Reading an antibody interface on a DUF3006 protein

The surface in question belongs to a DUF3006 domain-containing protein. It is a patch of strands and adjoining loops, rich in acidic side chains, with aromatic and a few basic ones among them. The binder is an antibody Fv. Every structure here is computed, and every statement about binding comes from prediction rather than measurement.

Target: MSFIKAVFADGTIEILNLTHIKSIEIEEDSIDLIATDEDEYCYSDNLKSRFYITNFNEIKEKLLKLCDD

Starting binder: VH: EVQLVESGGGLVQPGGSLRLSCAASGFTMDGTEMHWVRQAPGKGLEWVASILPGLGLTSYADSVKGRFTISADTSKNTAYLQMNSLRAEDTAVYYCARHEFYLYKISKGDNDYWGQGTLVTVSS VL: DIQMTQSPSSLSASVGDRVTITCRASQSFANAFAWYQQKPGKAPKLLIYSAKNLQSGVPSRFSGSRSGTDFTLTISSLQPEDFATYYCQQIWVEPSTFGQGTKVEIK

Modelled complex:
Amino acid sequence: MSFIKAVFADGTIEILNLTHIKSIEIEEDSIDLIATDEDEYCYSDNLKSRFYITNFNEIKEKLLKLCDD
Amino acid sequence: EVQLVESGGGLVQPGGSLRLSCAASGFTMDGTEMHWVRQAPGKGLEWVASILPGLGLTSYADSVKGRFTISADTSKNTAYLQMNSLRAEDTAVYYCARHEFYLYKISKGDNDYWGQGTLVTVSS
Amino acid sequence: DIQMTQSPSSLSASVGDRVTITCRASQSFANAFAWYQQKPGKAPKLLIYSAKNLQSGVPSRFSGSRSGTDFTLTISSLQPEDFATYYCQQIWVEPSTFGQGTKVEIK
């Protein structure tokens, strides 16, 4: 069971259980995860984005590592 | 049922001030994101300002920065737009809208409510 | 800032036609994007959220898609109540921006 912990600019922490994620889209400055219930979780390293998280590279690296086998 | 009712529009001279109100019912404002969006006669939509009342966070379009102030009174479930130093190009119908990106996710469900708008005319 | 270039600015169509409207973003971003319908004298109404998801109560003839920076709204079989102006909006970065609109008129 894998979790990610996203940390937003205001200090808010979101813990997401990857078992409930059905698809992941990763781009240079964005991550988009779609849950099985159709909720969509967006993360960005762009300071102007409302989806900015302070630990974007940590999360991106973790998600890419899961794909490497 | 969710309702948003704007008030406070009218005719005002350039350089004048006006305060718009957006009274909300059917939901509590402190868990939402509120917006003002305007539409000049015969033109498209332009985002003006937003507030997350529970966090006190505000943002503004460059065209209104320094002149307009968005605020909310959660005890009255009402959002406000204070408009100062008004210009002719501020003439528009002003809509308030509830638009929910709270908790940095996009949820399945209904999160789009708009008022009917209030007209602001800035004219000599 | 992200500019949204909407095309066409207007079109004429008949009931039953398939209609396609496109917004092109000036930068790549995820699906933080919406389509709205507006009729004269009324507030906008959300049709599509997250680029492709149909808002509750919106008929299934409406659909949205994304390919890179191109976002598309499709009406599979135009109905009389669909004659309106349509706007796209990006909510990825502040300031949020709308396209200039597409007016769909009866032929």

Binder residues are marked VH or VL and numbered sequentially along each chain; unmarked residues are the target's. Each step makes substitutions in the baseline, the best design so far, and is compared with it.

Q: What happens when the starting design takes VH Y104S in CDR-H3 and VL W92F in CDR-L3?

A: The pair is predicted to strengthen binding greatly and becomes the baseline. The start has no reliable pose, so its contacts are unknown. Now VH S104 hydrogen-bonds to E14, rests against Y41 and Y43, and pairs backbones with C42. VL F92 lies against S30, C42, S44 and S49 and pairs backbones with R50. Smaller side chains may let both loops approach closely, though neither substitution is tested alone.

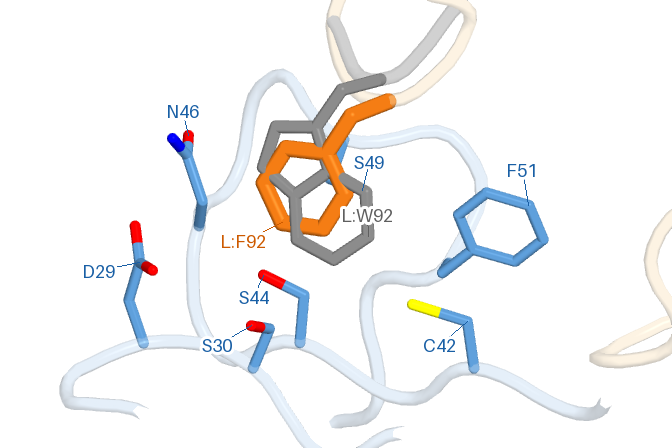
VL W92F near target S30, C42, S44 and S49, with the old side chain gray, the new one orange and target residues blue. In every panel, a dashed line is a polar contact in that particular model; the discussion ignores those that don't recur across predictions.

Q: How does VH L103P, in CDR-H3, fare alongside VL N31D in CDR-L1?

A: They are predicted to weaken binding, and the baseline stands. The leucine covers F8, T12 and E14, whereas proline reaches only F8. VL N31 hydrogen-bonds to D32 and E40; aspartate instead puts a negative charge beside these acids. Lost packing and repulsion could both contribute.

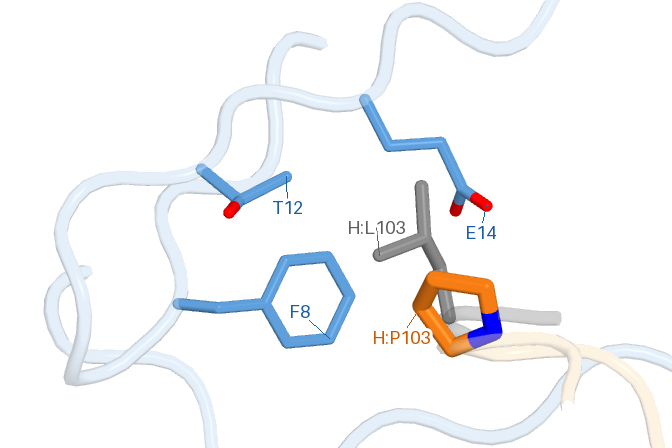
VH L103P with target F8, T12 and E14.

Q: What about VH L103R/K105R, both in CDR-H3?

A: A large strengthening of binding is predicted, and both are carried forward. VH R103 keeps the leucine's contact with F8 while adding a salt bridge to D10 and hydrogen bonds to T12 and, through backbone, R50. Arginine's long stem and charged tip seem suited to an aromatic ring beside an acid. VH R105 stays against Y41 but lacks the lysine's salt bridge to D39. Elsewhere, VH L57 meets D10 and VL N53 bonds to E40.

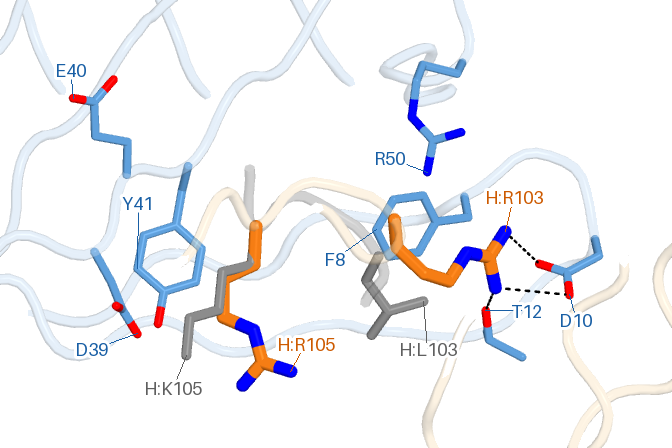
VH L103R/K105R with target F8, D10, T12, D39, Y41 and R50.

Q: What follows from VL N53R/S96H, in CDR-L2 and CDR-L3 respectively?

A: This step is predicted to weaken binding sharply and is dropped. VL N53 hydrogen-bonds to E40, while the arginine turns to E38, touching it and bonding to its backbone. Neither residue at VL 96 has a lasting target contact. VH R103 also loses its bond to R50, so the cost may extend beyond the substituted sites.

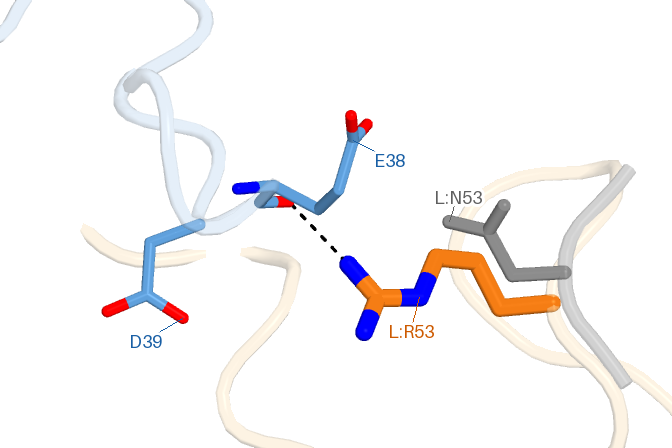
VL N53R near target E38 and D39, with the old binder laid onto the new pose.

Q: And if VL N53R comes with VL E94L in CDR-L3?

A: Again the pair is predicted to weaken binding greatly. This time the arginine touches I34 and forms salt bridges with E38 and E40. The leucine keeps the glutamate's backbone bond to K48 but loses its packing on R50. Removing an acid near that basic loop may outweigh the new bridges.

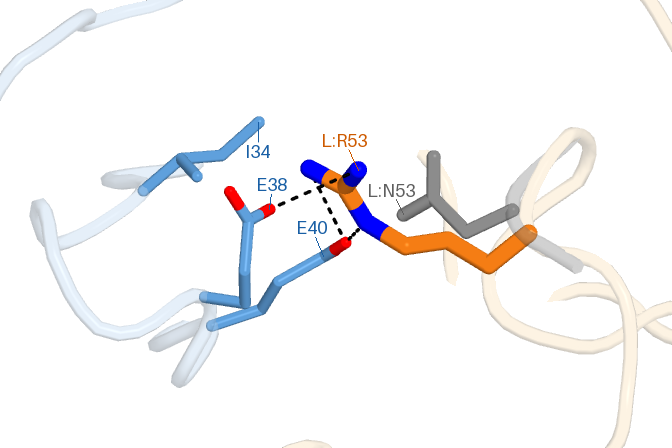
VL N53R with target I34, E38 and E40.

Q: What does VH L57G/Y102R do, changing CDR-H2 and CDR-H3 together?

A: Predicted binding weakens markedly. Glycine gives up the leucine's contact with D10. VH Y102 only grazes R50, and its replacement finds no stable partner. A positive charge near R50 may be unwelcome, and VH R103 and VL E94 both lose contacts with that residue.

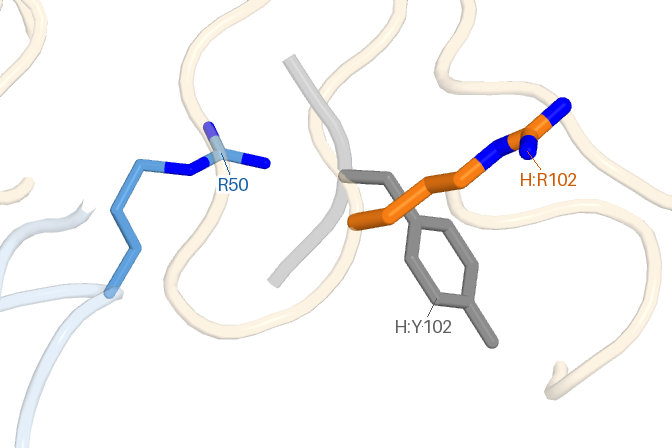
VH Y102R with target R50.

Q: How does the baseline respond to VH L55M in CDR-H2 with VH R103Y?

A: The combination is predicted to weaken binding substantially. Methionine settles against D10, which the leucine scarcely reaches. Tyrosine covers F8 and T12 but lacks the arginine's salt bridge to D10 and its hydrogen bonds, suggesting that packing alone is a poor replacement. VL S50 and VL N53 also let go of E40.

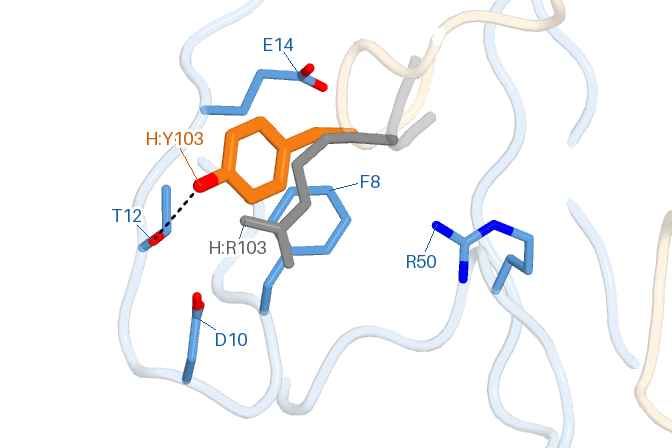
VH R103Y with target F8, D10, T12, E14 and R50.

Q: What is the effect of VH R103H/I106F in CDR-H3?

A: Binding is predicted to be much weaker. Histidine, shorter than arginine and usually neutral, touches F8 and T12 without bridging to D10. Phenylalanine preserves the isoleucine's backbone bond to E40 and adds packing on E40 and F51, which apparently cannot compensate.

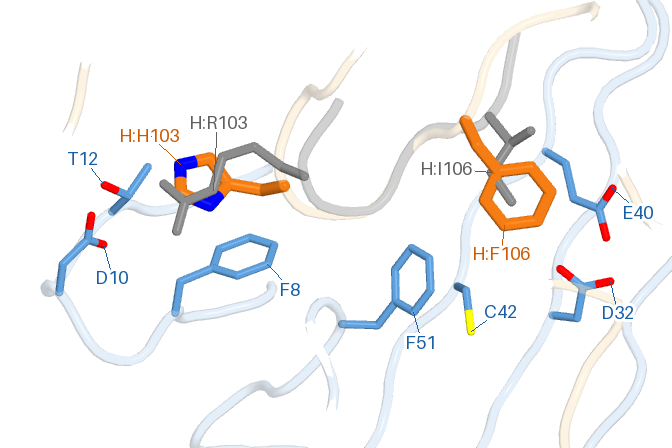
VH R103H/I106F with target F8, D10, T12, E40 and F51.

Q: Where does VH S104P lead, paired with VL I91E in CDR-L3?

A: It leads to a steep predicted weakening. The serine touches F8 and Y43, bonds to E14 and pairs backbones with C42; proline retains only F8. With neither a hydroxyl nor a backbone NH, it is poorly equipped for those bonds. VL 91 merely brushes R50 and F51 before and after.

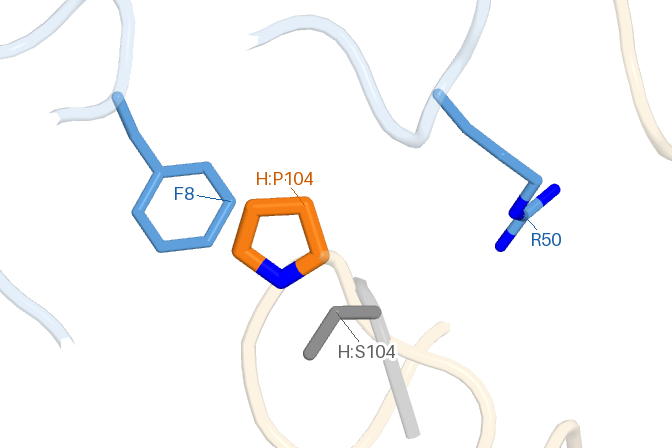
VH S104P near target F8 and R50, with the old binder laid onto the new pose.

Q: What if VH S104Y restores the starting tyrosine while VL E94Y is added?

A: These are predicted to weaken binding considerably. VH Y104 leans on F8 and E14 but lacks the serine's bonds to E14 and C42, perhaps because its ring holds the loop away from the strand. VL Y94 keeps the glutamate's contacts with K48 and R50, though without the negative charge.

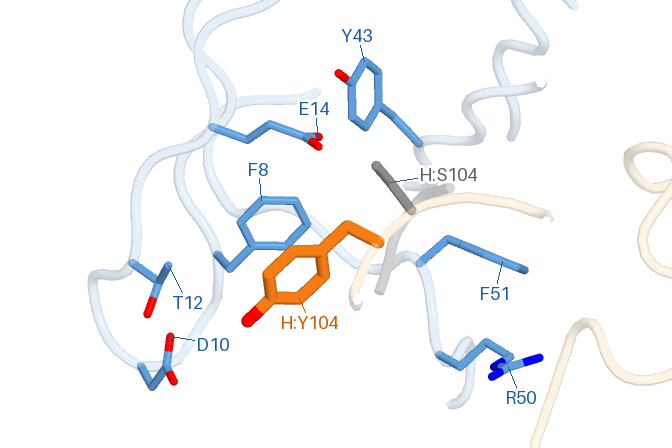
VH S104Y with target F8, E14 and Y43.

Q: What comes of VH E33I/L55H, in CDR-H1 and CDR-H2?

A: The prediction is far weaker binding. VH E33 forms a salt bridge with R50; isoleucine can only lie against it, probably leaving that charge less well balanced. At VH 55, faint contact with D10 and T12 gives way to nothing persistent.

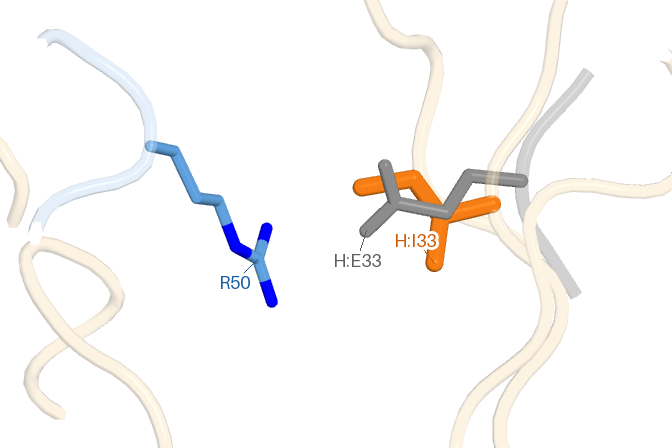
VH E33I near target R50, with the old binder laid onto the new pose.

Q: How do the CDR-H3 substitutions VH R103D/S107Y turn out?

A: They are predicted to weaken binding severely. Aspartate loses the arginine's contacts with F8, D10, T12 and R50 and only skims F51, as might be expected when an acid replaces the partner of D10. Tyrosine loses the serine's marginal contact with D39, and neighbouring VH I106 no longer pairs with E40.

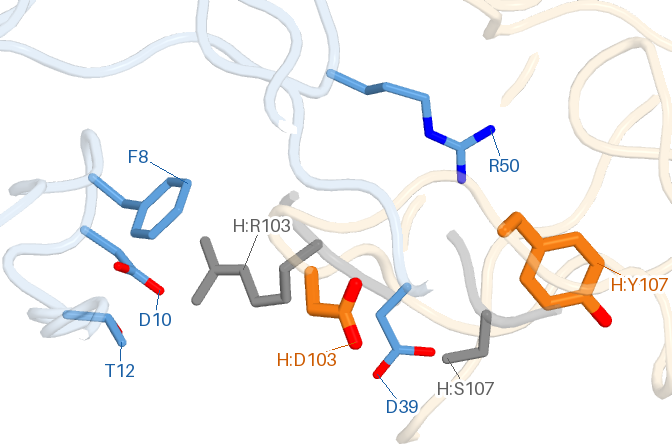
VH R103D/S107Y with target F8, D10, T12, D39 and R50.

Q: What results from VH K108T in CDR-H3 together with VL N53R?

A: This step is predicted to weaken binding. Threonine touches E38, as the lysine does, and adds a backbone hydrogen bond to D39. The arginine trades the asparagine's hydrogen bond for salt bridges to E38 and E40 and packing on I34. These contacts look favorable and do not explain the decline.

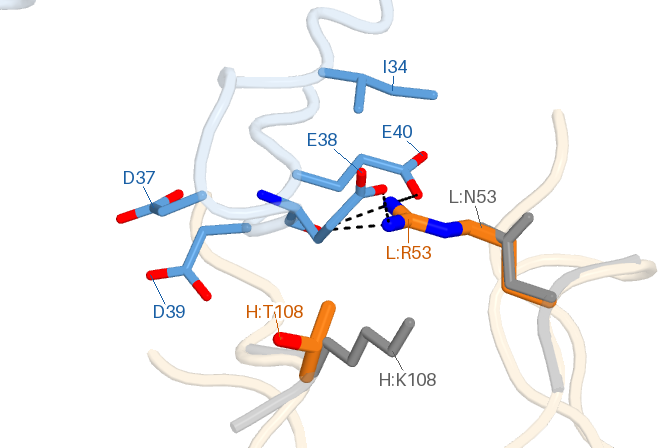
VH K108T and VL N53R with target I34, E38, D39 and E40.

Q: What happens with VH Y102P/R103K?

A: A pronounced weakening is predicted. Lysine keeps the F8 contact and the D10 salt bridge, but lacks the arginine's hydrogen bonds to T12 and R50. Proline loses the tyrosine's light touch on R50 and may reshape the loop. Charge alone may be insufficient at VH 103, though the proline could equally be responsible.

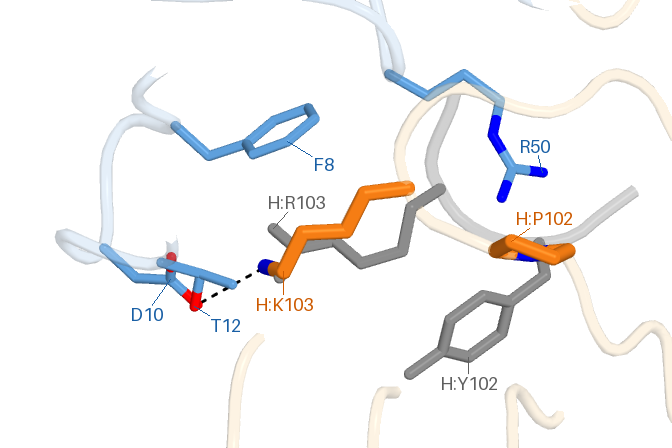
VH Y102P/R103K with target F8, D10, T12 and R50.

Q: What does VH L57W/Y102G bring?

A: It is predicted to weaken binding greatly. Tryptophan fails to keep the leucine's contact with D10. Glycine gains a backbone hydrogen bond to R50, which the tyrosine hardly touches, but VH R103 and VL E94 lose their contacts there. A more flexible loop may be part of the cost.

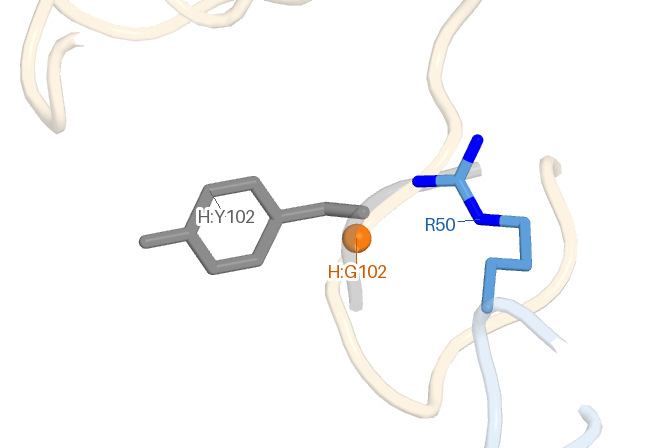
VH Y102G with target R50.

The best design overall comes from the third step and carries VH L103R/Y104S/K105R with VL W92F. It has a confidently modelled interface and is predicted to bind far more strongly than the start.

Final binder: VH: EVQLVESGGGLVQPGGSLRLSCAASGFTMDGTEMHWVRQAPGKGLEWVASILPGLGLTSYADSVKGRFTISADTSKNTAYLQMNSLRAEDTAVYYCARHEFYRSRISKGDNDYWGQGTLVTVSS VL: DIQMTQSPSSLSASVGDRVTITCRASQSFANAFAWYQQKPGKAPKLLIYSAKNLQSGVPSRFSGSRSGTDFTLTISSLQPEDFATYYCQQIFVEPSTFGQGTKVEIK

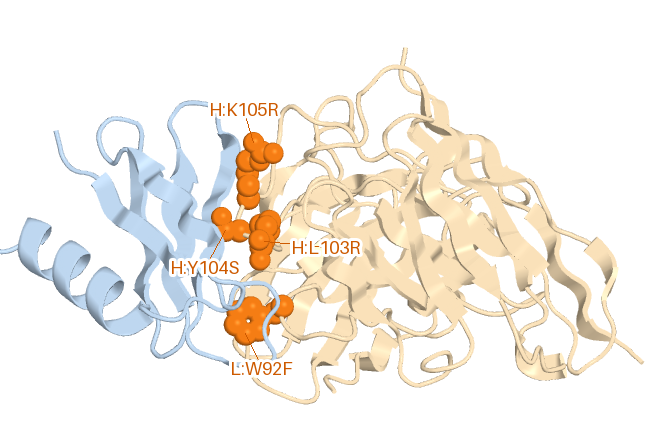
The whole final complex, with the target pale blue, the binder pale orange and side chains that differ from the start as orange spheres.

Since substitutions always come in pairs, preferences at single positions are inferences. The predictions favor a CDR-H3 that pairs its backbone with the target strand, VH 104 with C42 and VH 106 with E40. They favor arginine at VH 103, spanning F8, D10 and T12, and a small hydrogen-bonding serine at VH 104 facing E14. Around the K48 to F51 loop, they favor phenylalanine at VL 92 and glutamates at VH 33 and VL 94. Leucine at VH 57 rests on D10, and the neutral polar VL S50 and VL N53 serve E40.

The predictions argue against proline at VH 102 to 104, bulk at VH 104, and acids at VH 103 or VL 31, where the target is itself acidic. Yet extra positive charge is no general remedy: every design with arginine at VL 53 is predicted to bind more weakly than its baseline, even when it forms new salt bridges.